# Mutational analysis of a nanobody against a DUF3006 domain-containing protein

The target, a DUF3006 domain-containing protein from Clostridia: MPIVIDRFDGNYAVCETGSGCEPVYVPRIRLPAFASEGDVLVLSEDGVYAIDAACTATLRKEAQRRLAALLHTEKE

The starting nanobody, numbered sequentially along its chain: QVQLQESGGGLVQPGGSLTLSCAASGYNFSRSAMGWFRQAPGKENEGVAAISRGGGLTTYADSVKGRFTISRDNAKDTVYLRMNSLKPEDTAIYYCASVDFSYLRPRDKIYWGQGTQVTVSS

Predicted starting complex, target first:
Amino acid sequence: MPIVIDRFDGNYAVCETGSGCEPVYVPRIRLPAFASEGDVLVLSEDGVYAIDAACTATLRKEAQRRLAALLHTEKE
Amino acid sequence: QVQLQESGGGLVQPGGSLTLSCAASGYNFSRSAMGWFRQAPGKENEGVAAISRGGGLTTYADSVKGRFTISRDNAKDTVYLRMNSLKPEDTAIYYCASVDFSYLRPRDKIYWGQGTQVTVSS
Repeated sequence: MPIVIDRFDGNYAVCETGSGCEPVYVPRIRLPAFASEGDVLVLSEDGVYAIDAACTATLRKEAQRRLAALLHTEKE
Repeated sequence: QVQLQESGGGLVQPGGSLTLSCAASGYNFSRSAMGWFRQAPGKENEGVAAISRGGGLTTYADSVKGRFTISRDNAKDTVYLRMNSLKPEDTAIYYCASVDFSYLRPRDKIYWGQGTQVTVSS
């Protein structure tokens, strides 16, 4: 189940999950120093968050395509 | 109530520059992707640029690449469009748009501003 950094809000990363309706808040101090928007997190058994680089690259590519598609939205 | 208020439009000579601003209120700006759209007289609406919630992803229409820059300041709830090297064909009403954008689940709710006129003429 992917956990994706949606944005930062103060000392927290606000994250989306694949199955959750509510955001998950992760303290910045529990993240890698270079964590940024769009990074996919993995949680190890010892509670350490890391970046899944391969999944992050795939997700960013898909998000870029969807963002570009917004330019074709019709105004009503 | 979601409100989007554009400003910074006006009359400018070809080759000139303008920066448009869109101030957002009444909702959580940080959760929205933002876009700029324009509509010239007698033409259909076209997308100009869009930016993700945190500013990490941007996209531009081919007609404005290299000339226009979208940016956002989430502390000020504001999105910007810096327009350089303006041409007469850039003349249009420019609209700010707010889109509920999710990395994992697509959304389709969009809110539009009132528009600001940009006129590029000698």

All structures and binding effects described here come from computation rather than measurement.

## 1. I110→K

Put simply, the binder mutation I110→K is predicted to leave binding about as tight as before. In CDR3, lysine rests against target T73 as isoleucine does, its charge finding no partner, while framework N45 loses a hydrogen bond to the T73 backbone. The starting design remains the parent, the best design so far.

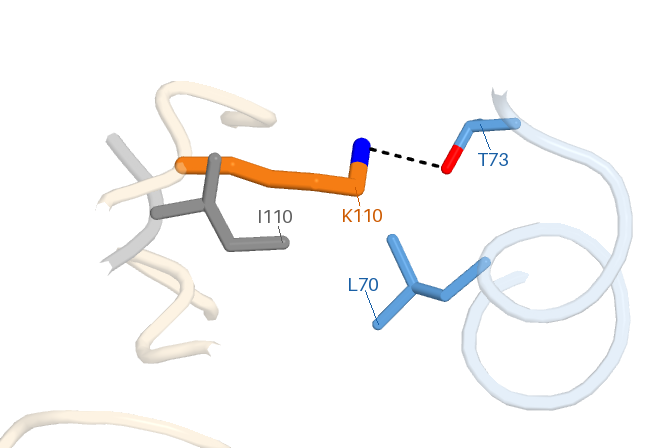
I110→K beside target L70 and T73, with the old side chain gray, the new one orange and target residues blue. The close-ups each come from a single predicted structure, whose polar contacts are dashed; the text follows the consensus of the predictions, so the two can differ.

## 2. S52→T and R105→Y

For the S52→T, R105→Y variant, the predicted strength of binding grows. In CDR2, threonine keeps serine's hydrogen bond to target E37 and, a methyl group larger, also meets L67. In CDR3, tyrosine trades arginine's bonds to the target backbone at T17 and G20 for one at G18, and lies against G18 and S19. Added packing may outweigh the loss of binder R53's salt bridge to target D6. Both mutations enter the parent.

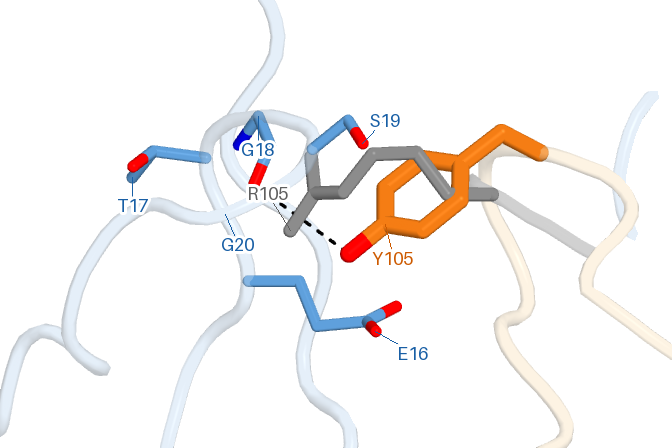
R105→Y beside the target segment from E16 to G20.

## 3. P106→H and I110→K

The P106→H, I110→K variant is predicted to bind more strongly. Proline in CDR3 only grazes target R66, whereas histidine packs against it and forms a hydrogen bond. K110 now bonds to target T73, and binder R53 bridges both D6 and E16, although T52 loses its bond to target E37. Since I110→K alone was neutral, histidine is the likelier contributor, but it is not tested separately. Both are carried forward.

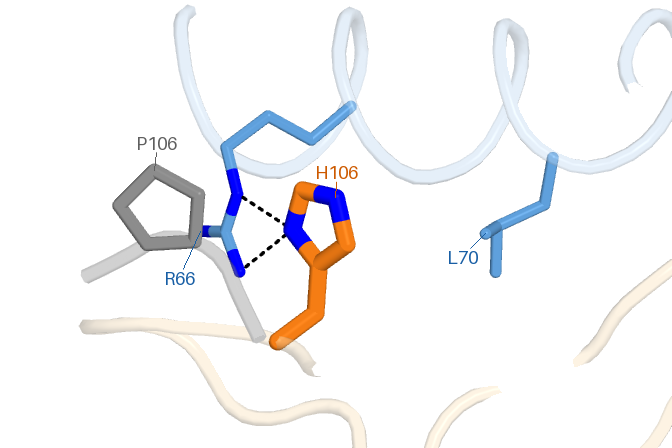
P106→H beside target R66 and L70.

## 4. L57→F and F101→Y

Predicted binding under L57→F and F101→Y is severely impaired. The new CDR2 ring contacts target Q64 instead of A63, and binder T58 loses its backbone bond to Q64. In CDR3, phenylalanine covers target R66, L67 and L70, but tyrosine retains only L67. This helical face may accommodate extra bulk or a hydroxyl poorly. The parent is retained.

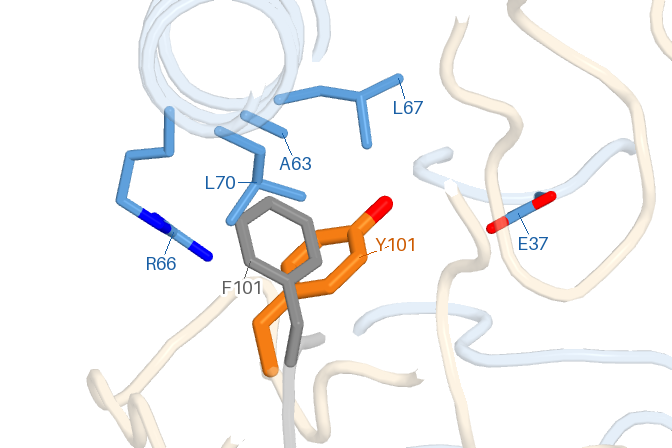
F101→Y among target E37, A63, R66, L67 and L70.

## 5. Y103→F and Y105→T

On this prediction, Y103→F with Y105→T would make binding weaker. At CDR3 position 103, phenylalanine keeps most of tyrosine's packing, exchanging target L59 for E37. Threonine at 105 gives up target G18 and S19, and binder H106 no longer packs against R66. Reduced contact could explain the decline, though neither mutation is isolated. Neither is kept.

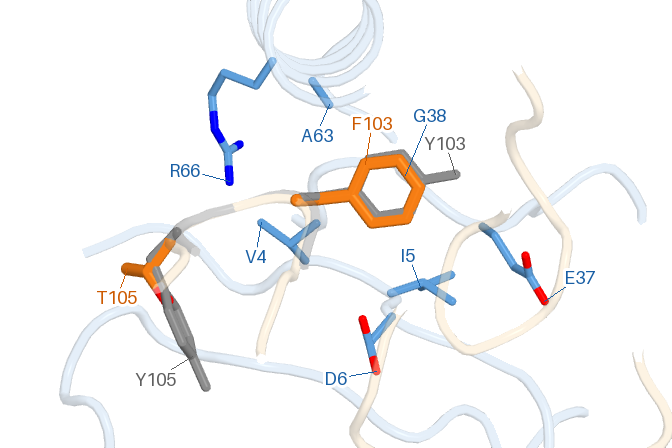
Y103→F and Y105→T, with target residues including V4, E37, G38, A63 and R66.

## 6. Y105→R

Put simply, restoring arginine through Y105→R is expected to make the binder stick about as tightly as the parent. Packing against target G18 and S19 gives way to a salt bridge with E16 and hydrogen bonds to the T17 and G18 backbone. The two arrangements appear interchangeable, hinting that T52 mattered in round 2. Tyrosine stays.

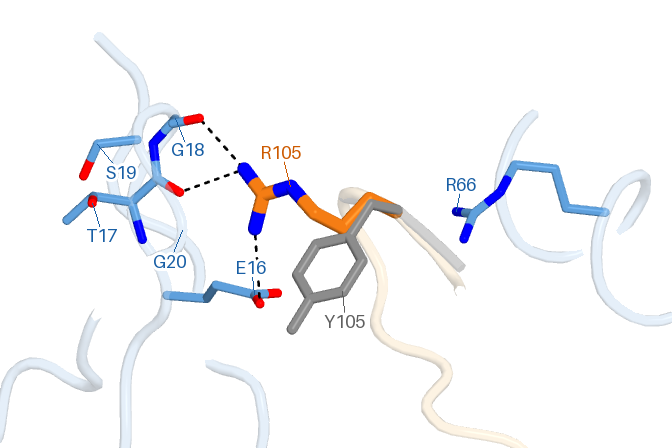
Y105→R beside target E16 to G20 and R66.

## 7. R53→Y and L104→A

For the R53→Y, L104→A variant, modelled binding strength shrinks. Tyrosine in CDR2 leans on target R7 but cannot replace arginine's salt bridges to D6 and E16. Alanine in CDR3 is too short to reproduce leucine's contacts with target V4, E16, T17 and L59. Either loss could be responsible, and the parent is unchanged.

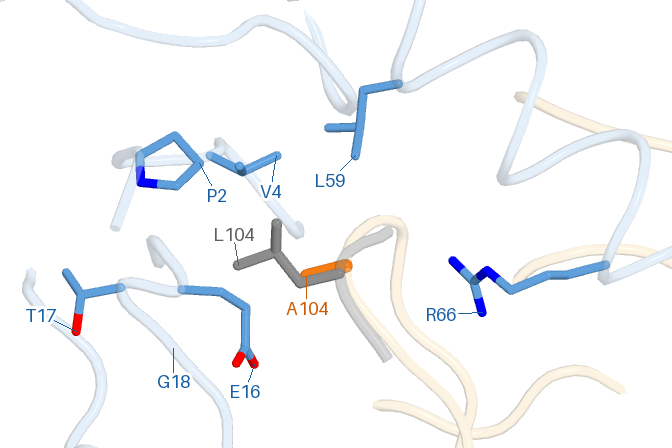
L104→A among target residues including V4, E16, T17 and L59.

## 8. G54→N and L104→M

The G54→N, L104→M variant is predicted to bind far less strongly. Asparagine in CDR2 engages target E37, which glycine scarcely reaches, and methionine exchanges target L59 for P2. Elsewhere, binder R53, G56 and H106 lose their respective bonds to target E16, E37 and R66. Disturbance of these polar links may outweigh the new contacts. Both mutations are discarded.

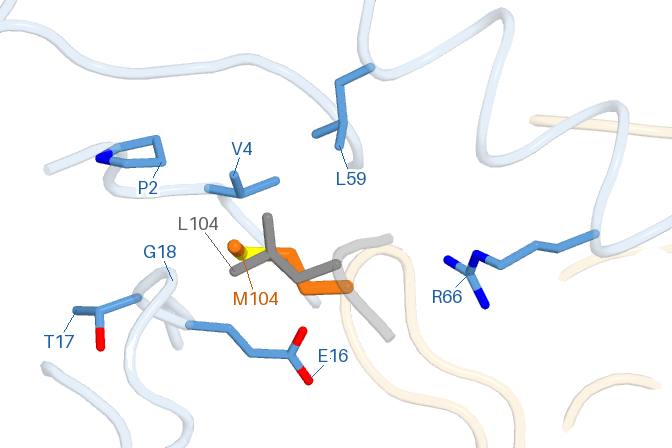
L104→M among target residues including P2, V4, E16, T17 and L59.

## 9. R31→L and Y103→H

Computed binding under R31→L and Y103→H is greatly impaired. Leucine in CDR1 removes a positive charge near target R7 while making little contact. Histidine bonds to target D6, E16 and E37 but abandons G38, L59 and A63, and binder S102 and Y105 lose their backbone bonds to R66. Polar gains may not compensate for tyrosine's packing, although the mutations cannot be separated. The parent stands.

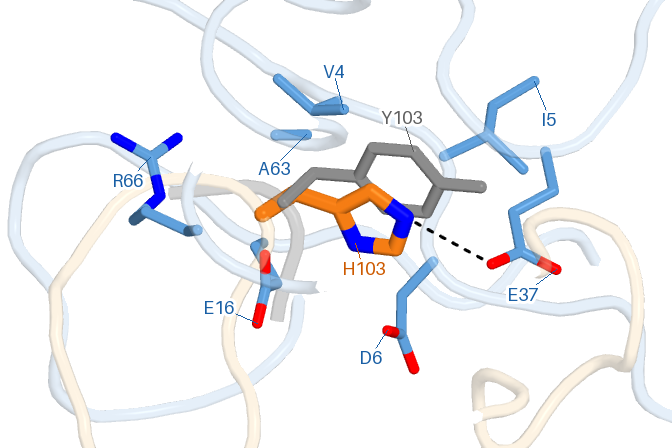
Y103→H among target residues including V4, D6, E16, E37 and A63.

## 10. R53→K and Y105→F

On this prediction, R53→K with Y105→F would make binding much weaker. Lysine keeps the salt bridge to target D6 but not E16, perhaps because a single amine spans two acids less readily than arginine's broad guanidinium group. Phenylalanine contacts target G18 and G20 rather than G18 and S19. Both changes are conservative, and their individual costs are unresolved. Neither is adopted.

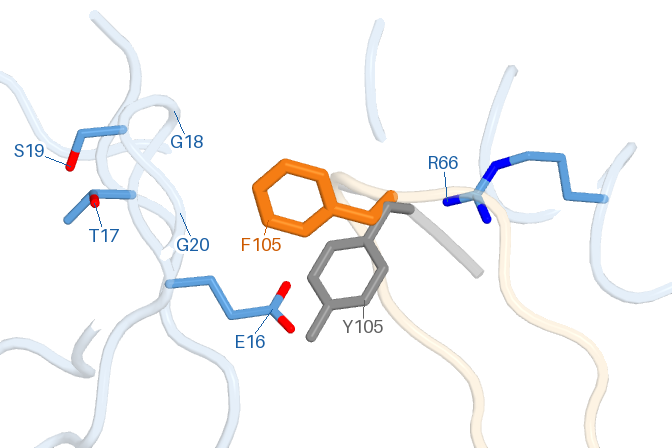
Y105→F beside target E16 to G20 and R66.

## 11. L57→E and Y103→F

Put simply, L57→E with Y103→F makes the modelled binder stick far less tightly. Glutamate gains a salt bridge to target R60 but surrenders leucine's packing against A63, and an exposed ion pair may be poor compensation. Phenylalanine loses target V4 and gains E37. Both variants carrying F103 fare poorly, yet each has a second mutation. The parent is kept.

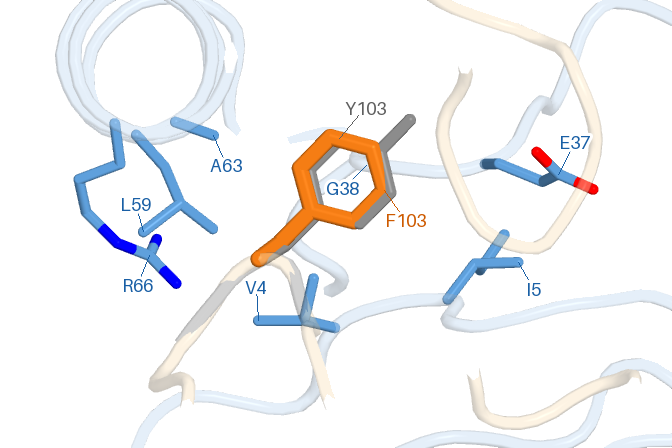
Y103→F among target residues including V4, E37, G38, L59 and A63.

## 12. T58→A and H106→N

For the T58→A, H106→N variant, the expected strength of binding falls. Alanine in CDR2 loses the backbone hydrogen bond to target Q64, while asparagine preserves both kinds of contact that histidine makes with target R66. Alanine has the same backbone groups as threonine, so the lost bond suggests a local shift, which may underlie the decline. Neither mutation is retained.

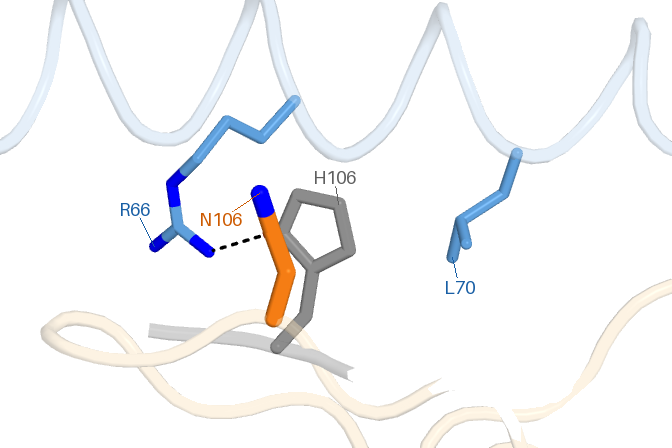
H106→N beside target R66 and L70.

## 13. A50→M and Y103→N

The A50→M, Y103→N variant is expected to bind much less strongly. Methionine in CDR2 extends alanine's contact with target L67 to L70 and L71. Asparagine bonds through its backbone to target E16 and R66, but of tyrosine's packing partners it keeps only V4. Loss of the ring is a plausible cause, though crowding by methionine is not excluded. The parent carries on.

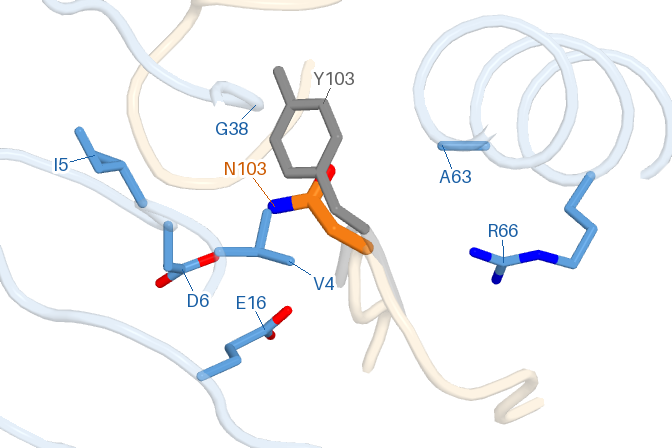
Y103→N among target residues including V4, E16, G38, A63 and R66.

## 14. G54→Y and T59→Y

Modelled binding under G54→Y and T59→Y is heavily impaired. In CDR2, Y54 adds contacts with target R7, F8 and E37, while Y59 covers the same L67, A68 and L71 as threonine. As in round 8, binder R53 loses target E16 and H106 loses its bond to R66. Both variants replace G54, suggesting that a side chain there disturbs the fit. Both tyrosines are dropped.

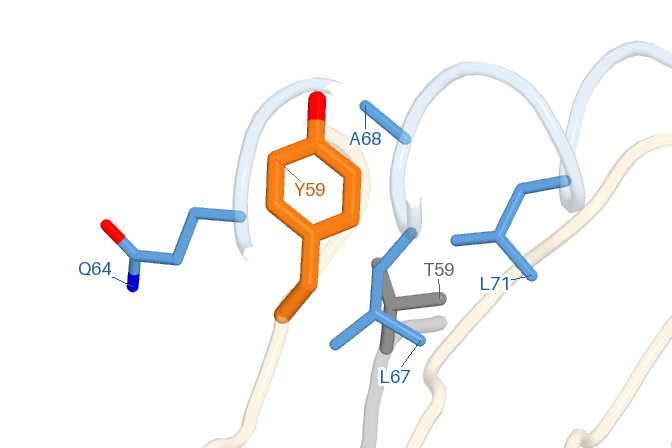
T59→Y against target Q64, L67, A68 and L71.

## 15. F101→H and L104→P

On this prediction, F101→H with L104→P would weaken binding drastically. No reliable binding arrangement emerges, so the new contacts are unknown. Histidine is more polar than the ring that covers target L67 and L70, and proline could distort CDR3 where leucine meets V4 and L59. The parent is unaltered.

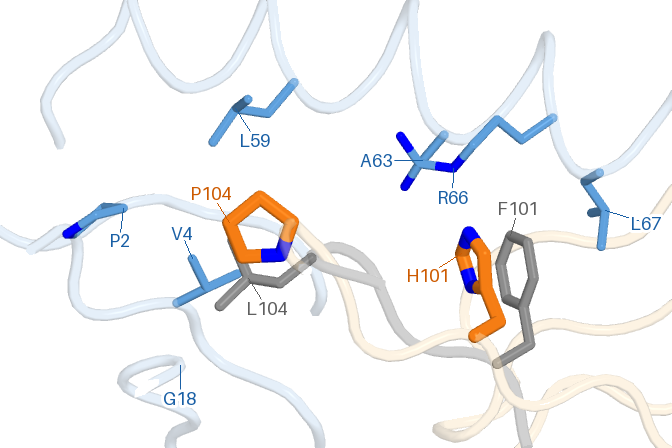
F101→H and L104→P, with target residues including V4, L59, R66 and L67.

## 16. Y103→G

Put simply, Y103→G is predicted to make the binder stick far less tightly. The variant cannot be placed on the target with confidence. Glycine removes the ring that contacts target V4, G38, L59 and A63 and may also loosen CDR3. This single mutation supports Y103 as an anchor, and tyrosine remains.

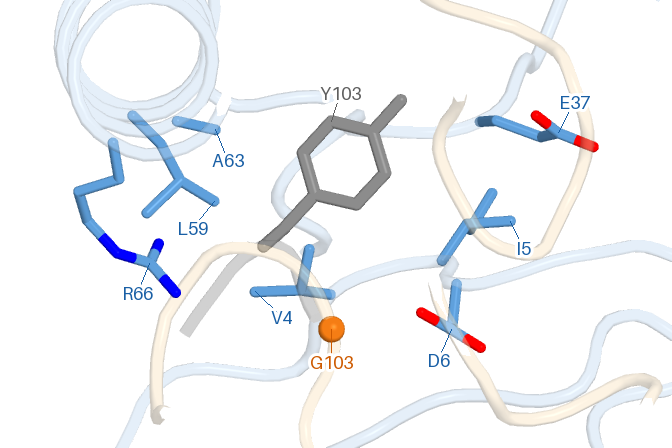
Y103→G laid onto the parent's pose, with target residues including V4, L59, A63 and R66.

## 17. R53→E

For the R53→E variant, computed binding strength drops sharply. Its position on the target is uncertain, but the reversal would put a negative charge where arginine pairs with target D6 and E16. Repulsion from these acids probably outweighs any attraction to nearby R7. Arginine is kept.

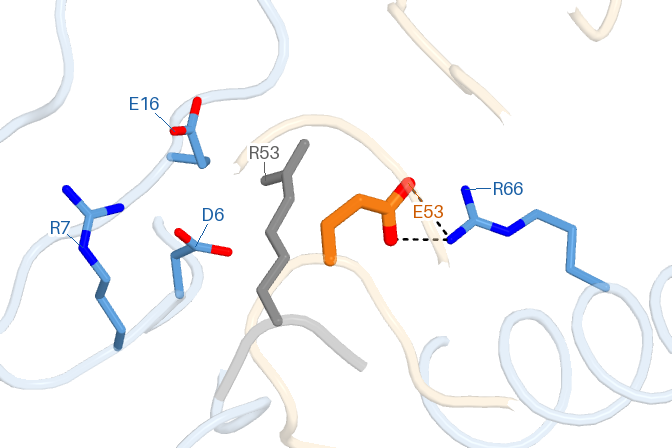
R53→E beside target D6, R7, E16 and R66.

## 18. R31→E

The R31→E variant is predicted to bind more strongly. Arginine in CDR1 places a like charge near target R7, whereas glutamate has only marginal contact with it and forms no salt bridge. Relief of repulsion is therefore a reasonable inference. Binder T52 and Y103 also gain hydrogen bonds to target E37. This variant becomes the parent.

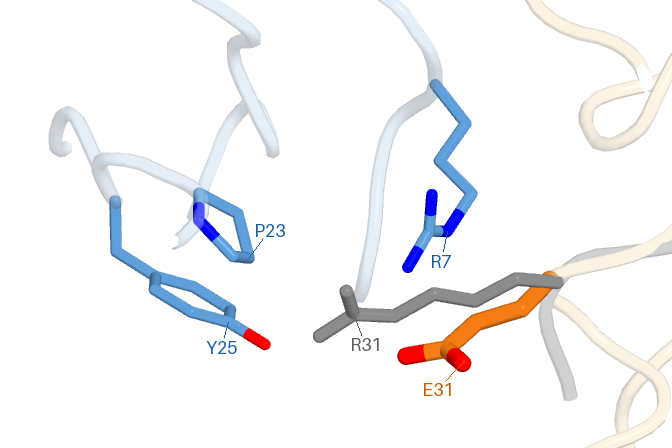
R31→E near target R7, P23 and Y25.

## 19. R53→Y

Predicted binding under R53→Y is impaired. Tyrosine again packs against target R7 at the expense of both salt bridges, and binder E31 now lies near the like charge of target E16. Made alone, the mutation suggests that pairing with D6 and E16 is worth more than escaping R7's repulsion. The parent is retained.

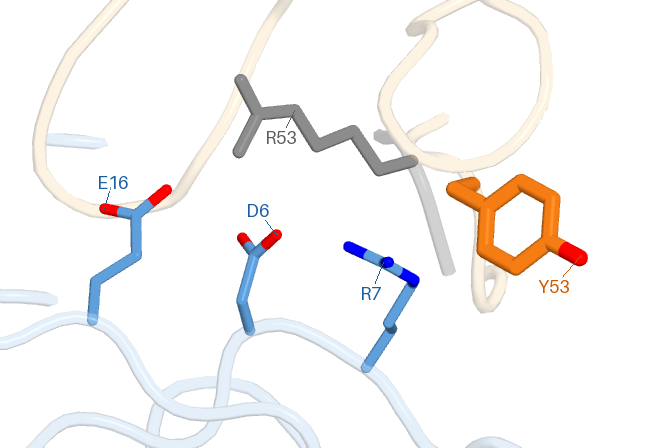
R53→Y beside target D6, R7 and E16.

## The final design and what the target favors

The best design is that of round 18, carrying R31→E, S52→T, R105→Y, P106→H and I110→K. It is predicted to bind far more strongly than the starting nanobody, with moderate confidence in the modelled interface.

Its sequence is: QVQLQESGGGLVQPGGSLTLSCAASGYNFSESAMGWFRQAPGKENEGVAAITRGGGLTTYADSVKGRFTISRDNAKDTVYLRMNSLKPEDTAIYYCASVDFSYLYHRDKKYWGQGTQVTVSS

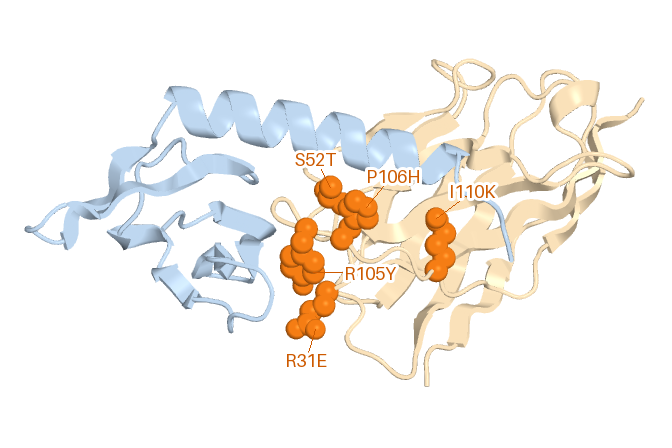
The final complex, with the target pale blue, the binder pale orange and side chains that differ from the start as orange spheres.

The predictions favor a binder anchored by tyrosine at 103, against target V4, E37, G38, L59 and A63, and by arginine at 53, bridging target D6 and E16. Near target R7, they prefer glutamate to arginine at binder position 31. Position 105 accepts tyrosine or arginine.

Evidence from paired mutations is less specific. It favors threonine at 52 beside target E37 and L67, histidine at 106 against R66, and leucine at 104 against V4, E16 and T17. Along the target helix from A63 to L71, it supports keeping binder A50, L57, T58, T59 and F101, which supply mostly nonpolar contact.

The predictions argue against removing the ring at 103 or the positive charge at 53 and, more tentatively, against adding a side chain at 54 or bulk along the helix. New contacts alone are a poor guide, since several variants gain them while losing established ones and are predicted to bind more weakly.